The target is a cupin type-2 domain-containing protein from Rhodobacterales, possibly a single domain of it. The site considered here combines a set of beta strands with neighbouring loops and offers a mixture of hydrophobic, polar and charged side chains.

Target sequence: MMIMQPGSKSSLRHWHETEDEFVMVTQGELVLVTDERETTVRPGDCATFAAGDTNGHHLINRSQTEARFLVVGTKVEKDVCTYSDVDLRVEINGENDRFTRKDGTDLK

Starting binder, a 116-residue nanobody: EVQLQASGGGLVQAGGSLRLSCAASRSNFRFVEMGWYRQAPGKQRELVASILIPEVPKYPDSVKGRFAISRDNAENTVYLQMNSLKPEDTAVYYCNTLSHHWSTFWGQGTQVTVSS

Computed backbone of the complex, before any changes:
């Protein structure tokens, strides 16, 4: 269960190569931001994001009250997460993370 | 669990400056973004600065040019330099981290009071 204060975001907007994701709003009102649109989501509303789908996504709390959501993902040892709005990518290998630019160059 | 310790608040006159710091408690913690938020009495918490692991800072218009976020990778610490402070900057300031996916962690706040 994730708790979001007003003005906060759940994560950087992103997509996963190998992890499937499911989110469901449980309290308050959030905005689901994807490549195409921003959608208001309320308690009981759900969204899924399949592994390899490059449609970047995250939640933003633009309301004046606390909001909450449930997130479930597939547990994988290796993954790549690409951030849609910034030149950032992370290679995940267990507890090890290697951050790069999208072209694969290391960060400064 | 990661614990964040925000410090450096205090009382300052309008036009003055303060520098806040936020240190993470675990040496092996990795995060993709750290941010500073503030909450004035009777108001909602709002973002005032964020910085990605690759050091790309972002600011809302209300503080852009006056606040600067920076990080010390060796000490796992993030700073907020606040200049040209105004009475409306009075609030409890909180630091927050994002991990590489849907995980957020919050620190305890530090009070900043700007007198006119």
């Amino acid at each position: 269960m994730m708790i979001m204060q007003p003005g906060s975001k759940s994560s950087l907007r992103h997509w996963h190569e190998t992890e499937d994701e499911f989110v469901m709003v449980t309290q308050g009102e959030l905005v689901l931001v994807t490549d195409e649109r921003e959608t208001t989501v309320r308690p009981g509303d759900c969204a899924t994001f399949a592994a390899g789908d490059t449609n970047g996504h995250h939640l933003i709390n633009r309301s004046q009250t606390e909001a909450r959501f449930l997130v479930v993902g597939t547990k994988v040892e290796k993954d790549v997460c690409t951030y849609s709005d910034v030149d950032l990518r992370v290679e995940i290998n267990g507890e090890n993370d290697r951050f790069t630019r999208k072209d694969g160059t290391d960060l400064k | 669990e990661v614990q964040l310790q925000a410090s450096g608040g205090g009382l300052v006159q309008a036009g003055g400056s303060l520098r806040l710091s936020c240190a993470a408690s675990r040496s092996n913690f990795r995060f993709v973004e750290m941010g500073w938020y503030r909450q004035a009495p009777g108001k909602q918490r709002e973002l005032v600065a964020s910085i990605l692991i690759p050091e790309v800072p972002k600011y809302p218009d209300s503080v852009k040019g006056r606040f600067a976020i920076s990080r010390d990778n060796a000490e796992n610490t993030v700073y907020l330099q606040m200049n040209s402070l105004k009475p409306e900057d009075t609030a409890v300031y909180y630091c927050n981290t994002l991990s590489h996916h849907w995980s957020t962690f919050w620190g305890q706040g530090t009070q900043v009071t700007v007198s006119s």

All structures and binding effects were predictions from computer models of the interface, not measurements. Numbering runs sequentially along each chain, without an antibody scheme. Each variant was compared with the parent, the best design up to that point, and every mutation was in the binder's antigen-binding loops (CDRs).

## Variant 1: positions 31 and 33

Phe31 to Ile and Glu33 to Arg, both in CDR1, had a negative predicted effect. Neither the starting design nor this variant could be placed reliably on the target, so contacts could not explain the difference. The starting design remained the parent.

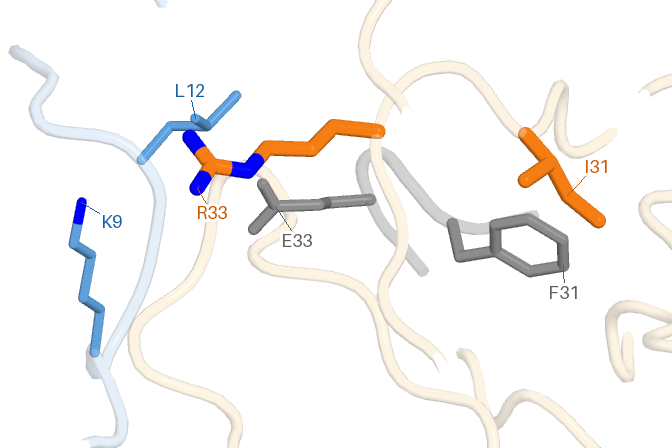
Glu33 to Arg and Phe31 to Ile near target Lys9 and Leu12, with old side chains gray, new ones orange and target residues blue. The close-ups each come from a single predicted structure, whose polar contacts are dashed; some don't hold up in repeat predictions, and the text doesn't count them.

## Variant 2: positions 54 and 101

Pro54 to Val in CDR2 and His101 to Thr in CDR3 were favored by the calculation, giving a new parent. A credible binding mode emerged, with Val54 against the target's hydrophobic Leu88 and Leu107, and Thr101 grazing target Ser10, Ser11, His14, His16 and Cys81. Either mutation could have been responsible.

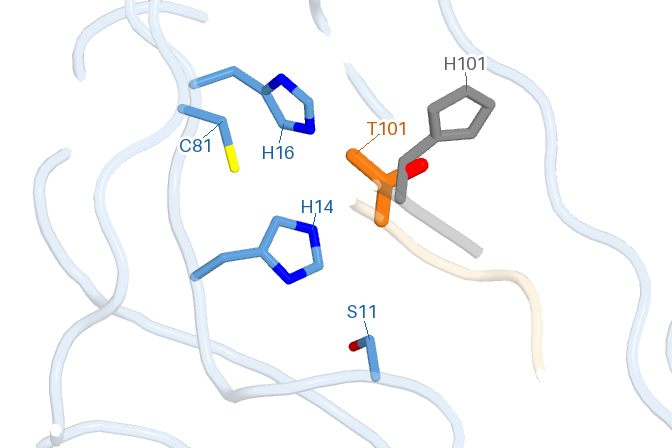
His101 to Thr, with target Ser11, His14, His16 and Cys81.

## Variant 3: positions 33 and 101

With Glu33 to Val and Thr101 to Pro, the design was expected to be a weaker binder and was dropped. Its placement became uncertain again. Valine could not replace the salt bridge from Glu33 to target Lys9, and proline may have constrained the CDR3 backbone.

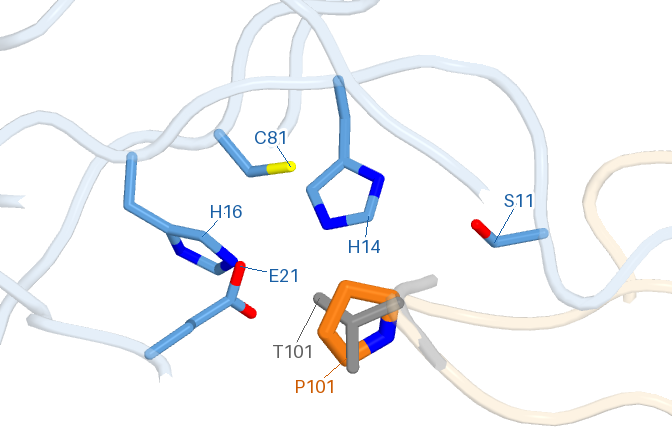
Thr101 to Pro, with target Ser11, His14, His16, Glu21 and Cys81.

## Variant 4: position 104

Thr104 to Trp in CDR3 was disfavored by the calculation and not kept. Threonine had brushed target Ile3, Lys9 and Ser10, whereas tryptophan found no lasting partner, and binder Trp106 lost contact with target Ser8. In this parent, the large ring apparently disturbed its surroundings without compensation.

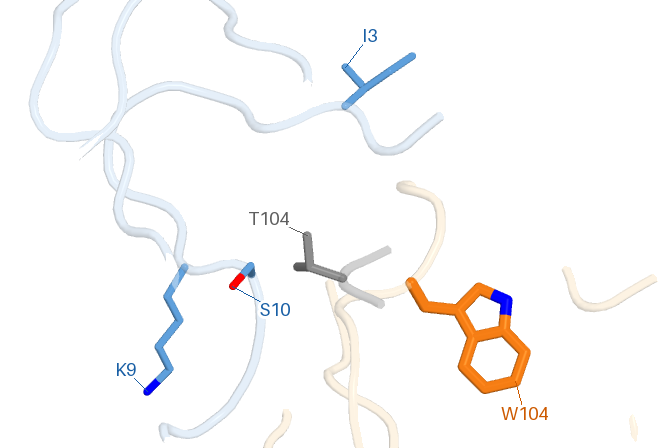
Thr104 to Trp, with target Ile3, Lys9 and Ser10.

## Variant 5: positions 52 and 103

For Leu52 to Tyr in CDR2 with Ser103 to Arg in CDR3, the predicted effect was negative, and the parent stood. Tyrosine kept leucine's contact with target Leu12 and hydrogen-bonded to Lys9, but gave up Val86. Ser103's backbone hydrogen bond with target Ser10 gave way to a faint contact with Met2. The losses apparently outweighed the gains.

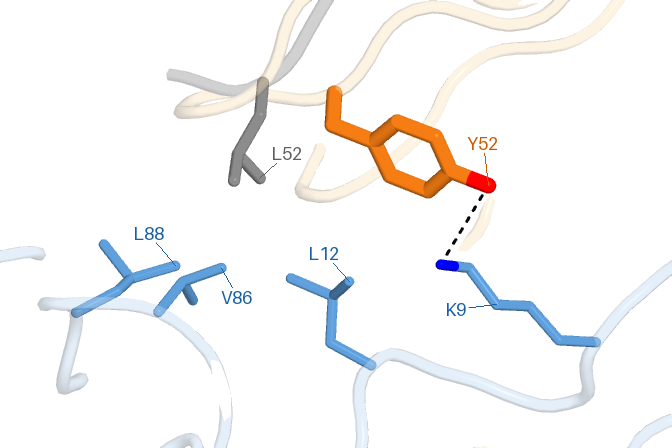
Leu52 to Tyr, with target Lys9, Leu12, Val86 and Leu88.

## Variant 6: position 30

Arg30 to His in CDR1 gave a design expected to be a stronger binder, which became the parent. Arginine had hydrogen-bonded to the backbone of target Glu95 and rested on Asp97. Histidine bonded to Asp97 through both backbone and side chain and lay against target Phe99, while binder Asn28 and Phe29 picked up target Glu95. A compact polar ring seemed to suit this meeting of an acid and an aromatic, despite contacts lost at binder Leu52 and Ser103.

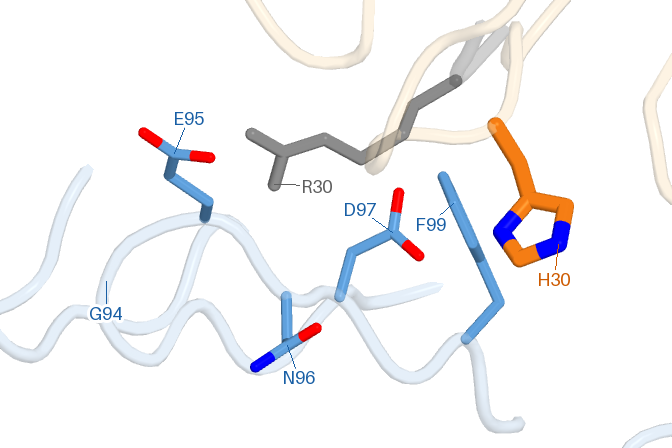
Arg30 to His, with target Gly94, Glu95, Asn96, Asp97 and Phe99.

## Variant 7: position 99

The predicted effect of Ser99 to Arg in CDR3 was positive, and it was carried forward. Serine had made no consistent contact, but the long, positively charged arginine formed a salt bridge with target Asp97 and a hydrogen bond to the Glu95 backbone. Binder Arg26 also paired with Glu95 as binder Asn28 let go. Charge complementarity with this acidic patch probably helped.

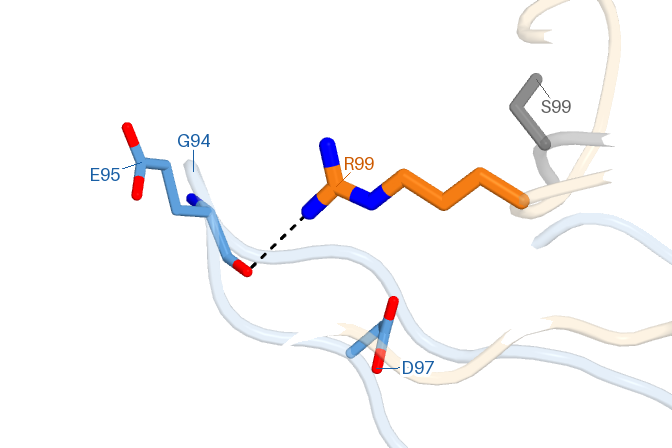
Ser99 to Arg, with target Gly94, Glu95 and Asp97.

## Variant 8: positions 26, 30 and 99

Arg26 to Lys and His30 to Asn in CDR1, together with Arg99 to Leu, were disfavored by the calculation and discarded. Asn30 preserved the contacts with target Asp97 and Phe99, but Lys26 and Leu99 made no persistent ones. The vanished salt bridges to target Glu95 and Asp97 were the likelier cause.

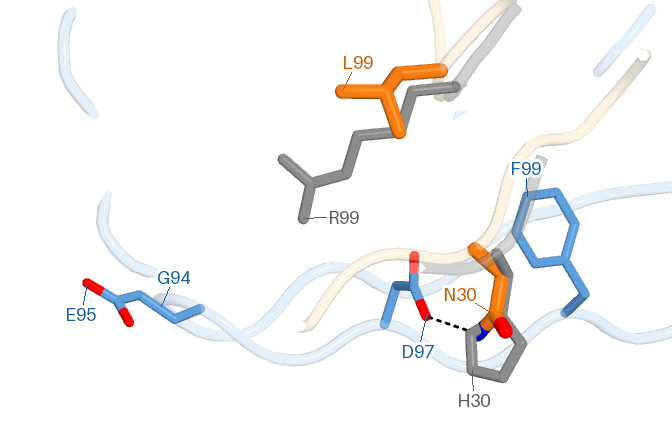
His30 to Asn and Arg99 to Leu, with target Gly94, Glu95, Asp97 and Phe99.

## Variant 9: positions 26, 33 and 104

Combining Arg26 to Tyr, Glu33 to Asn and Thr104 to Asn had a strongly negative predicted effect, so the parent stayed. The neutral replacements at 26 and 33 removed salt bridges to target Glu95 and Lys9. Asn104 merely grazed target Met2, where threonine had rested on Ser10. These losses plausibly added up, though their shares could not be separated.

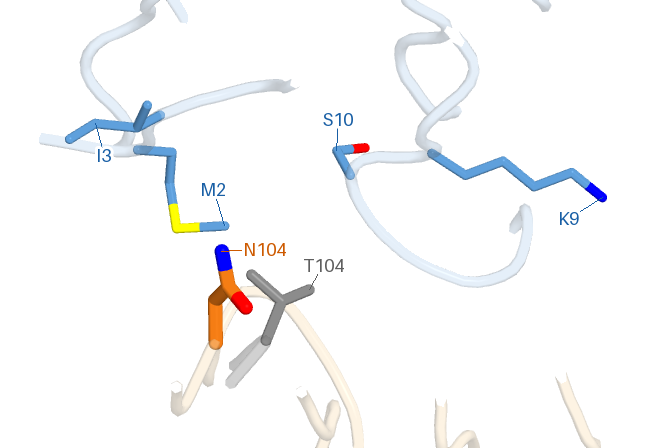
Thr104 to Asn, with target Met2, Ile3, Lys9 and Ser10.

## Variant 10: positions 98 and 104

Leu98 to Gln and Thr104 to Trp, both in CDR3, were favored by the calculation and adopted. Glutamine kept leucine's contact with target Ser11, and its amide added a hydrogen bond to the Ser10 backbone. Trp104 bonded to the backbone of target Lys9 and Ser10, where threonine had only packed on Ser10. These gains apparently offset the loss of binder Arg26's salt bridge.

The same tryptophan had been disfavored in variant 4. Its value may have depended on Gln98 or on the intervening mutations, or Gln98 may have supplied the benefit.

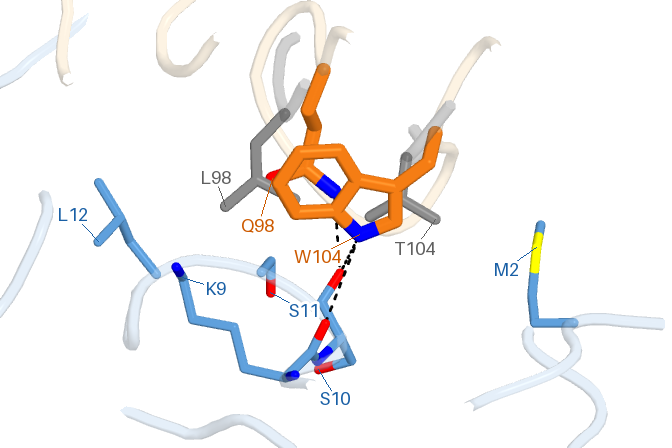
Leu98 to Gln and Thr104 to Trp, with target Met2, Lys9, Ser10, Ser11 and Leu12.

## Variant 11: positions 29, 56 and 99

Phe29 to Val in CDR1, Val56 to Leu in CDR2 and Arg99 to His yielded a design expected to be a stronger binder, and it became the parent. Phenylalanine had packed on target Asp97 alone, while the smaller valine settled against Glu95, Asn96 and Asp97. Leu56 gained a slight contact with target Val86. His99 only skimmed target Phe99, giving up arginine's salt bridge to Asp97 and its bond to the Gly94 backbone.

Binder His30, however, gained hydrogen bonds to target Asp97 and regained contact with Phe99. A closer CDR1 fit may have made the salt bridge dispensable.

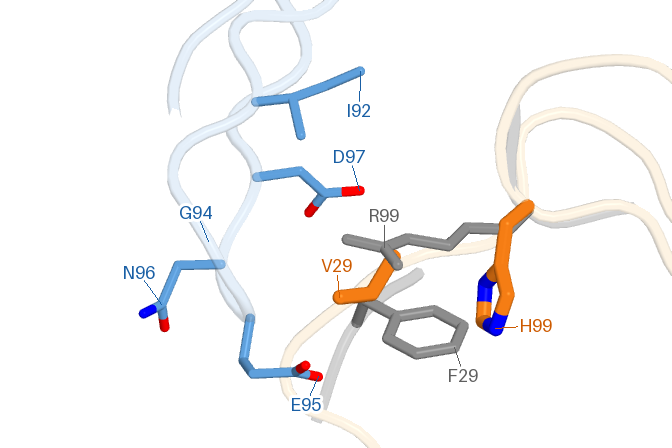
Arg99 to His and Phe29 to Val, with target Ile92, Gly94, Glu95, Asn96 and Asp97.

## Variant 12: position 54

Val54 to Leu had an essentially neutral predicted effect, so valine stayed. Leucine reached target Leu88 as well as the Leu107 that valine already touched. This hydrophobic patch seemed to accept a larger side chain without rewarding it.

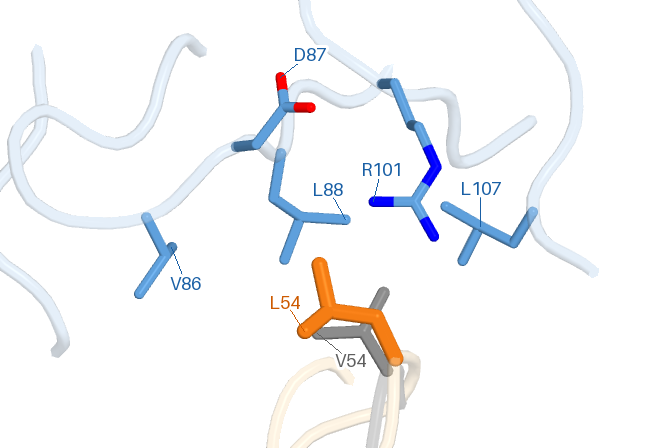
Val54 to Leu, with target Val86, Asp87, Leu88, Arg101 and Leu107.

## Variant 13: position 103

Ser103 to Leu left predicted binding about the same and was not retained. Leucine packed against target Met2, which serine had only brushed, but this added hydrophobic contact evidently counted for little.

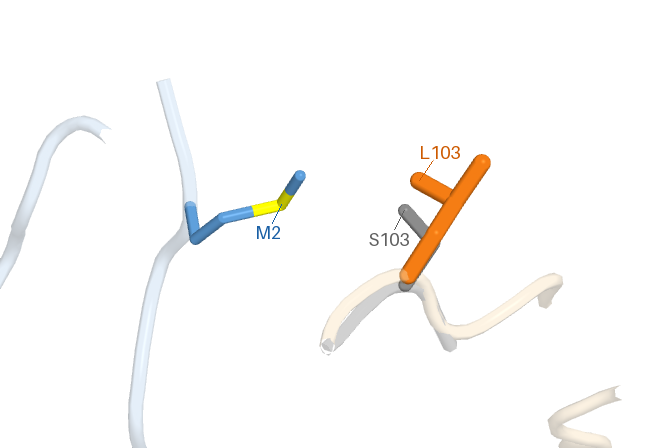
Ser103 to Leu, with target Met2.

## Variant 14: positions 30, 101 and 103

His30 to Ile, Thr101 to Gly and Ser103 to Lys were disfavored by the calculation and set aside. Isoleucine still met target Phe99 but lost both hydrogen bonds to Asp97, and binder Val29 lost target Glu95 and Asp97. Glycine gave up threonine's packing on target His14, while lysine, like serine, hardly reached Met2. The contacts pointed to positions 30 and 101, without isolating either.

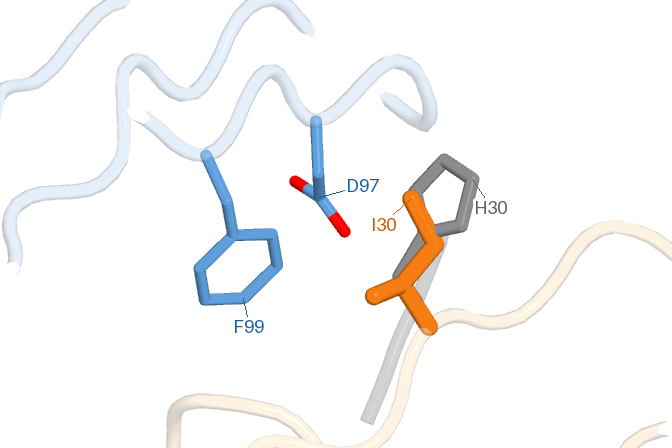
His30 to Ile, with target Asp97 and Phe99.

## Variant 15: positions 31, 53 and 101

With Phe31 to Val, Ile53 to His in CDR2 and Thr101 to Tyr, the design was expected to be a much weaker binder and was rejected. Position 31 remained marginal. The more polar His53 kept target Phe99 but lost isoleucine's contacts with Leu88 and Leu107. Tyr101 lay against target His16, Glu19 and Ile92 instead of His14. The binder shifted on the target, perhaps to accommodate tyrosine's bulk, and its His30 and Val32 lost target Phe99.

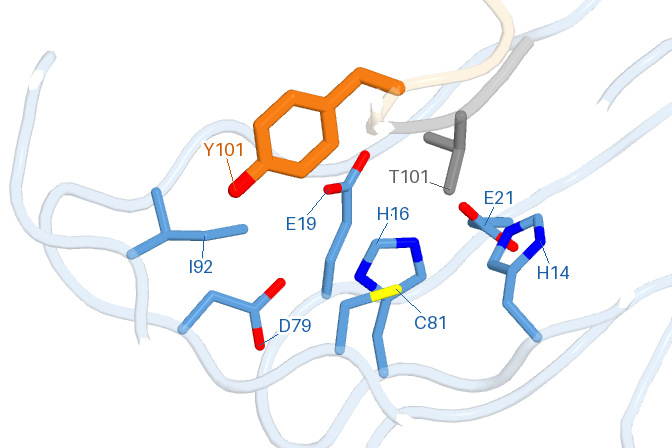
Thr101 to Tyr, with target His14, His16, Glu19, Glu21, Asp79, Cys81 and Ile92.

## Variant 16: positions 28 and 54

The calculation was indifferent to Asn28 to His in CDR1 with Val54 to Ile, and the parent was kept. Position 28 only grazed target Glu95, Asn96 and Asp97 either way. Ile54 added target Leu88, as leucine had, while binder Leu52 lost target Val86. Extra size at 54 again brought no evident benefit.

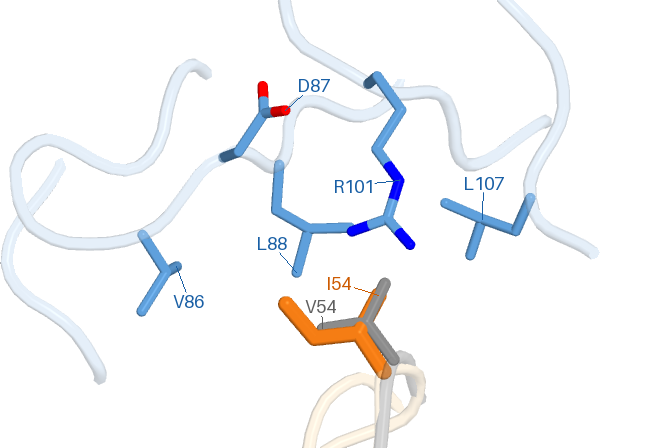
Val54 to Ile, with target Val86, Asp87, Leu88, Arg101 and Leu107.

## Variant 17: positions 52 and 53

Leu52 to Asp and Ile53 to Gly were strongly disfavored by the calculation and not kept. Leucine had covered target Leu12 and Val86, and isoleucine Leu88, Phe99 and Leu107, but their replacements made only glancing contacts. A charge and a missing side chain probably left this hydrophobic surface poorly matched. CDR1 also lost some contacts with target Glu95 and Asp97.

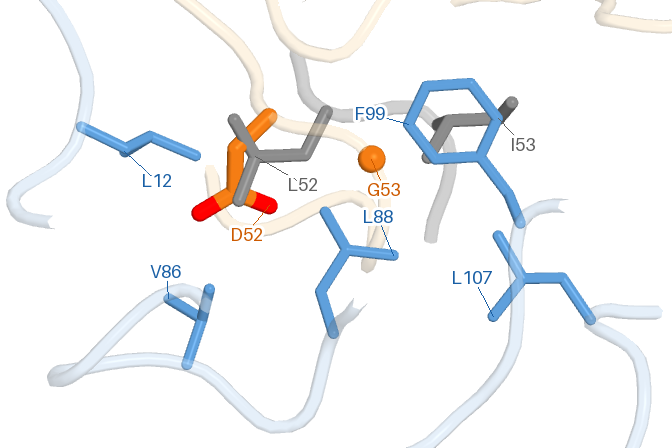
Ile53 to Gly and Leu52 to Asp, with target Leu12, Val86, Leu88, Phe99 and Leu107.

## The resulting design

The best design overall was variant 11, which had a confidently modelled interface and was expected to be a much stronger binder than the start. It had acquired Val29, His30, Val54, Leu56, Gln98, His99, Thr101 and Trp104.

Its sequence: EVQLQASGGGLVQAGGSLRLSCAASRSNVHFVEMGWYRQAPGKQRELVASILIVELPKYPDSVKGRFAISRDNAENTVYLQMNSLKPEDTAVYYCNTQHHTWSWFWGQGTQVTVSS

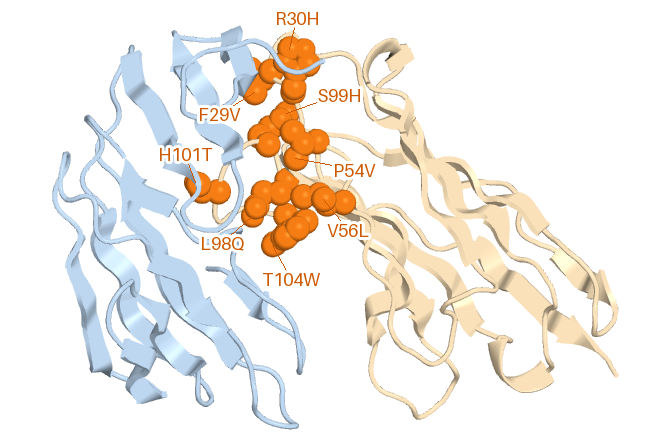
The whole final complex, with the target pale blue, the binder pale orange and side chains that differ from the start as orange spheres.

## What the target wants

The predictions favored aliphatic side chains at binder positions 52 to 54 over target Leu12, Val86, Leu88, Phe99 and Leu107, with valine sufficient at 54. At the acidic patch they favored a compact Val29 and a hydrogen-bonding ring, His30, against target Asp97. Binder Glu33 paired with target Lys9, while Gln98 and, in the later background, Trp104 bonded to the nearby target backbone.

Two CDR3 residues were never varied but made extensive modelled contacts. Binder Trp102 sat among target His14, Val23, His57, Leu59, Phe69 and Val71 and hydrogen-bonded to Glu21. Binder His100 bonded to target Tyr83 and Asp97 and packed on Val90, Ile92 and Phe99. Between them, a small threonine at 101 appeared to fit against target His14.

The calculations argued against variants that stripped hydrophobic packing from 52 and 53, removed the acid at 33, put a nonpolar residue at 30, or placed proline, glycine or tyrosine at 101. Those warnings all came from combined mutations, so each was an inference rather than an isolated effect.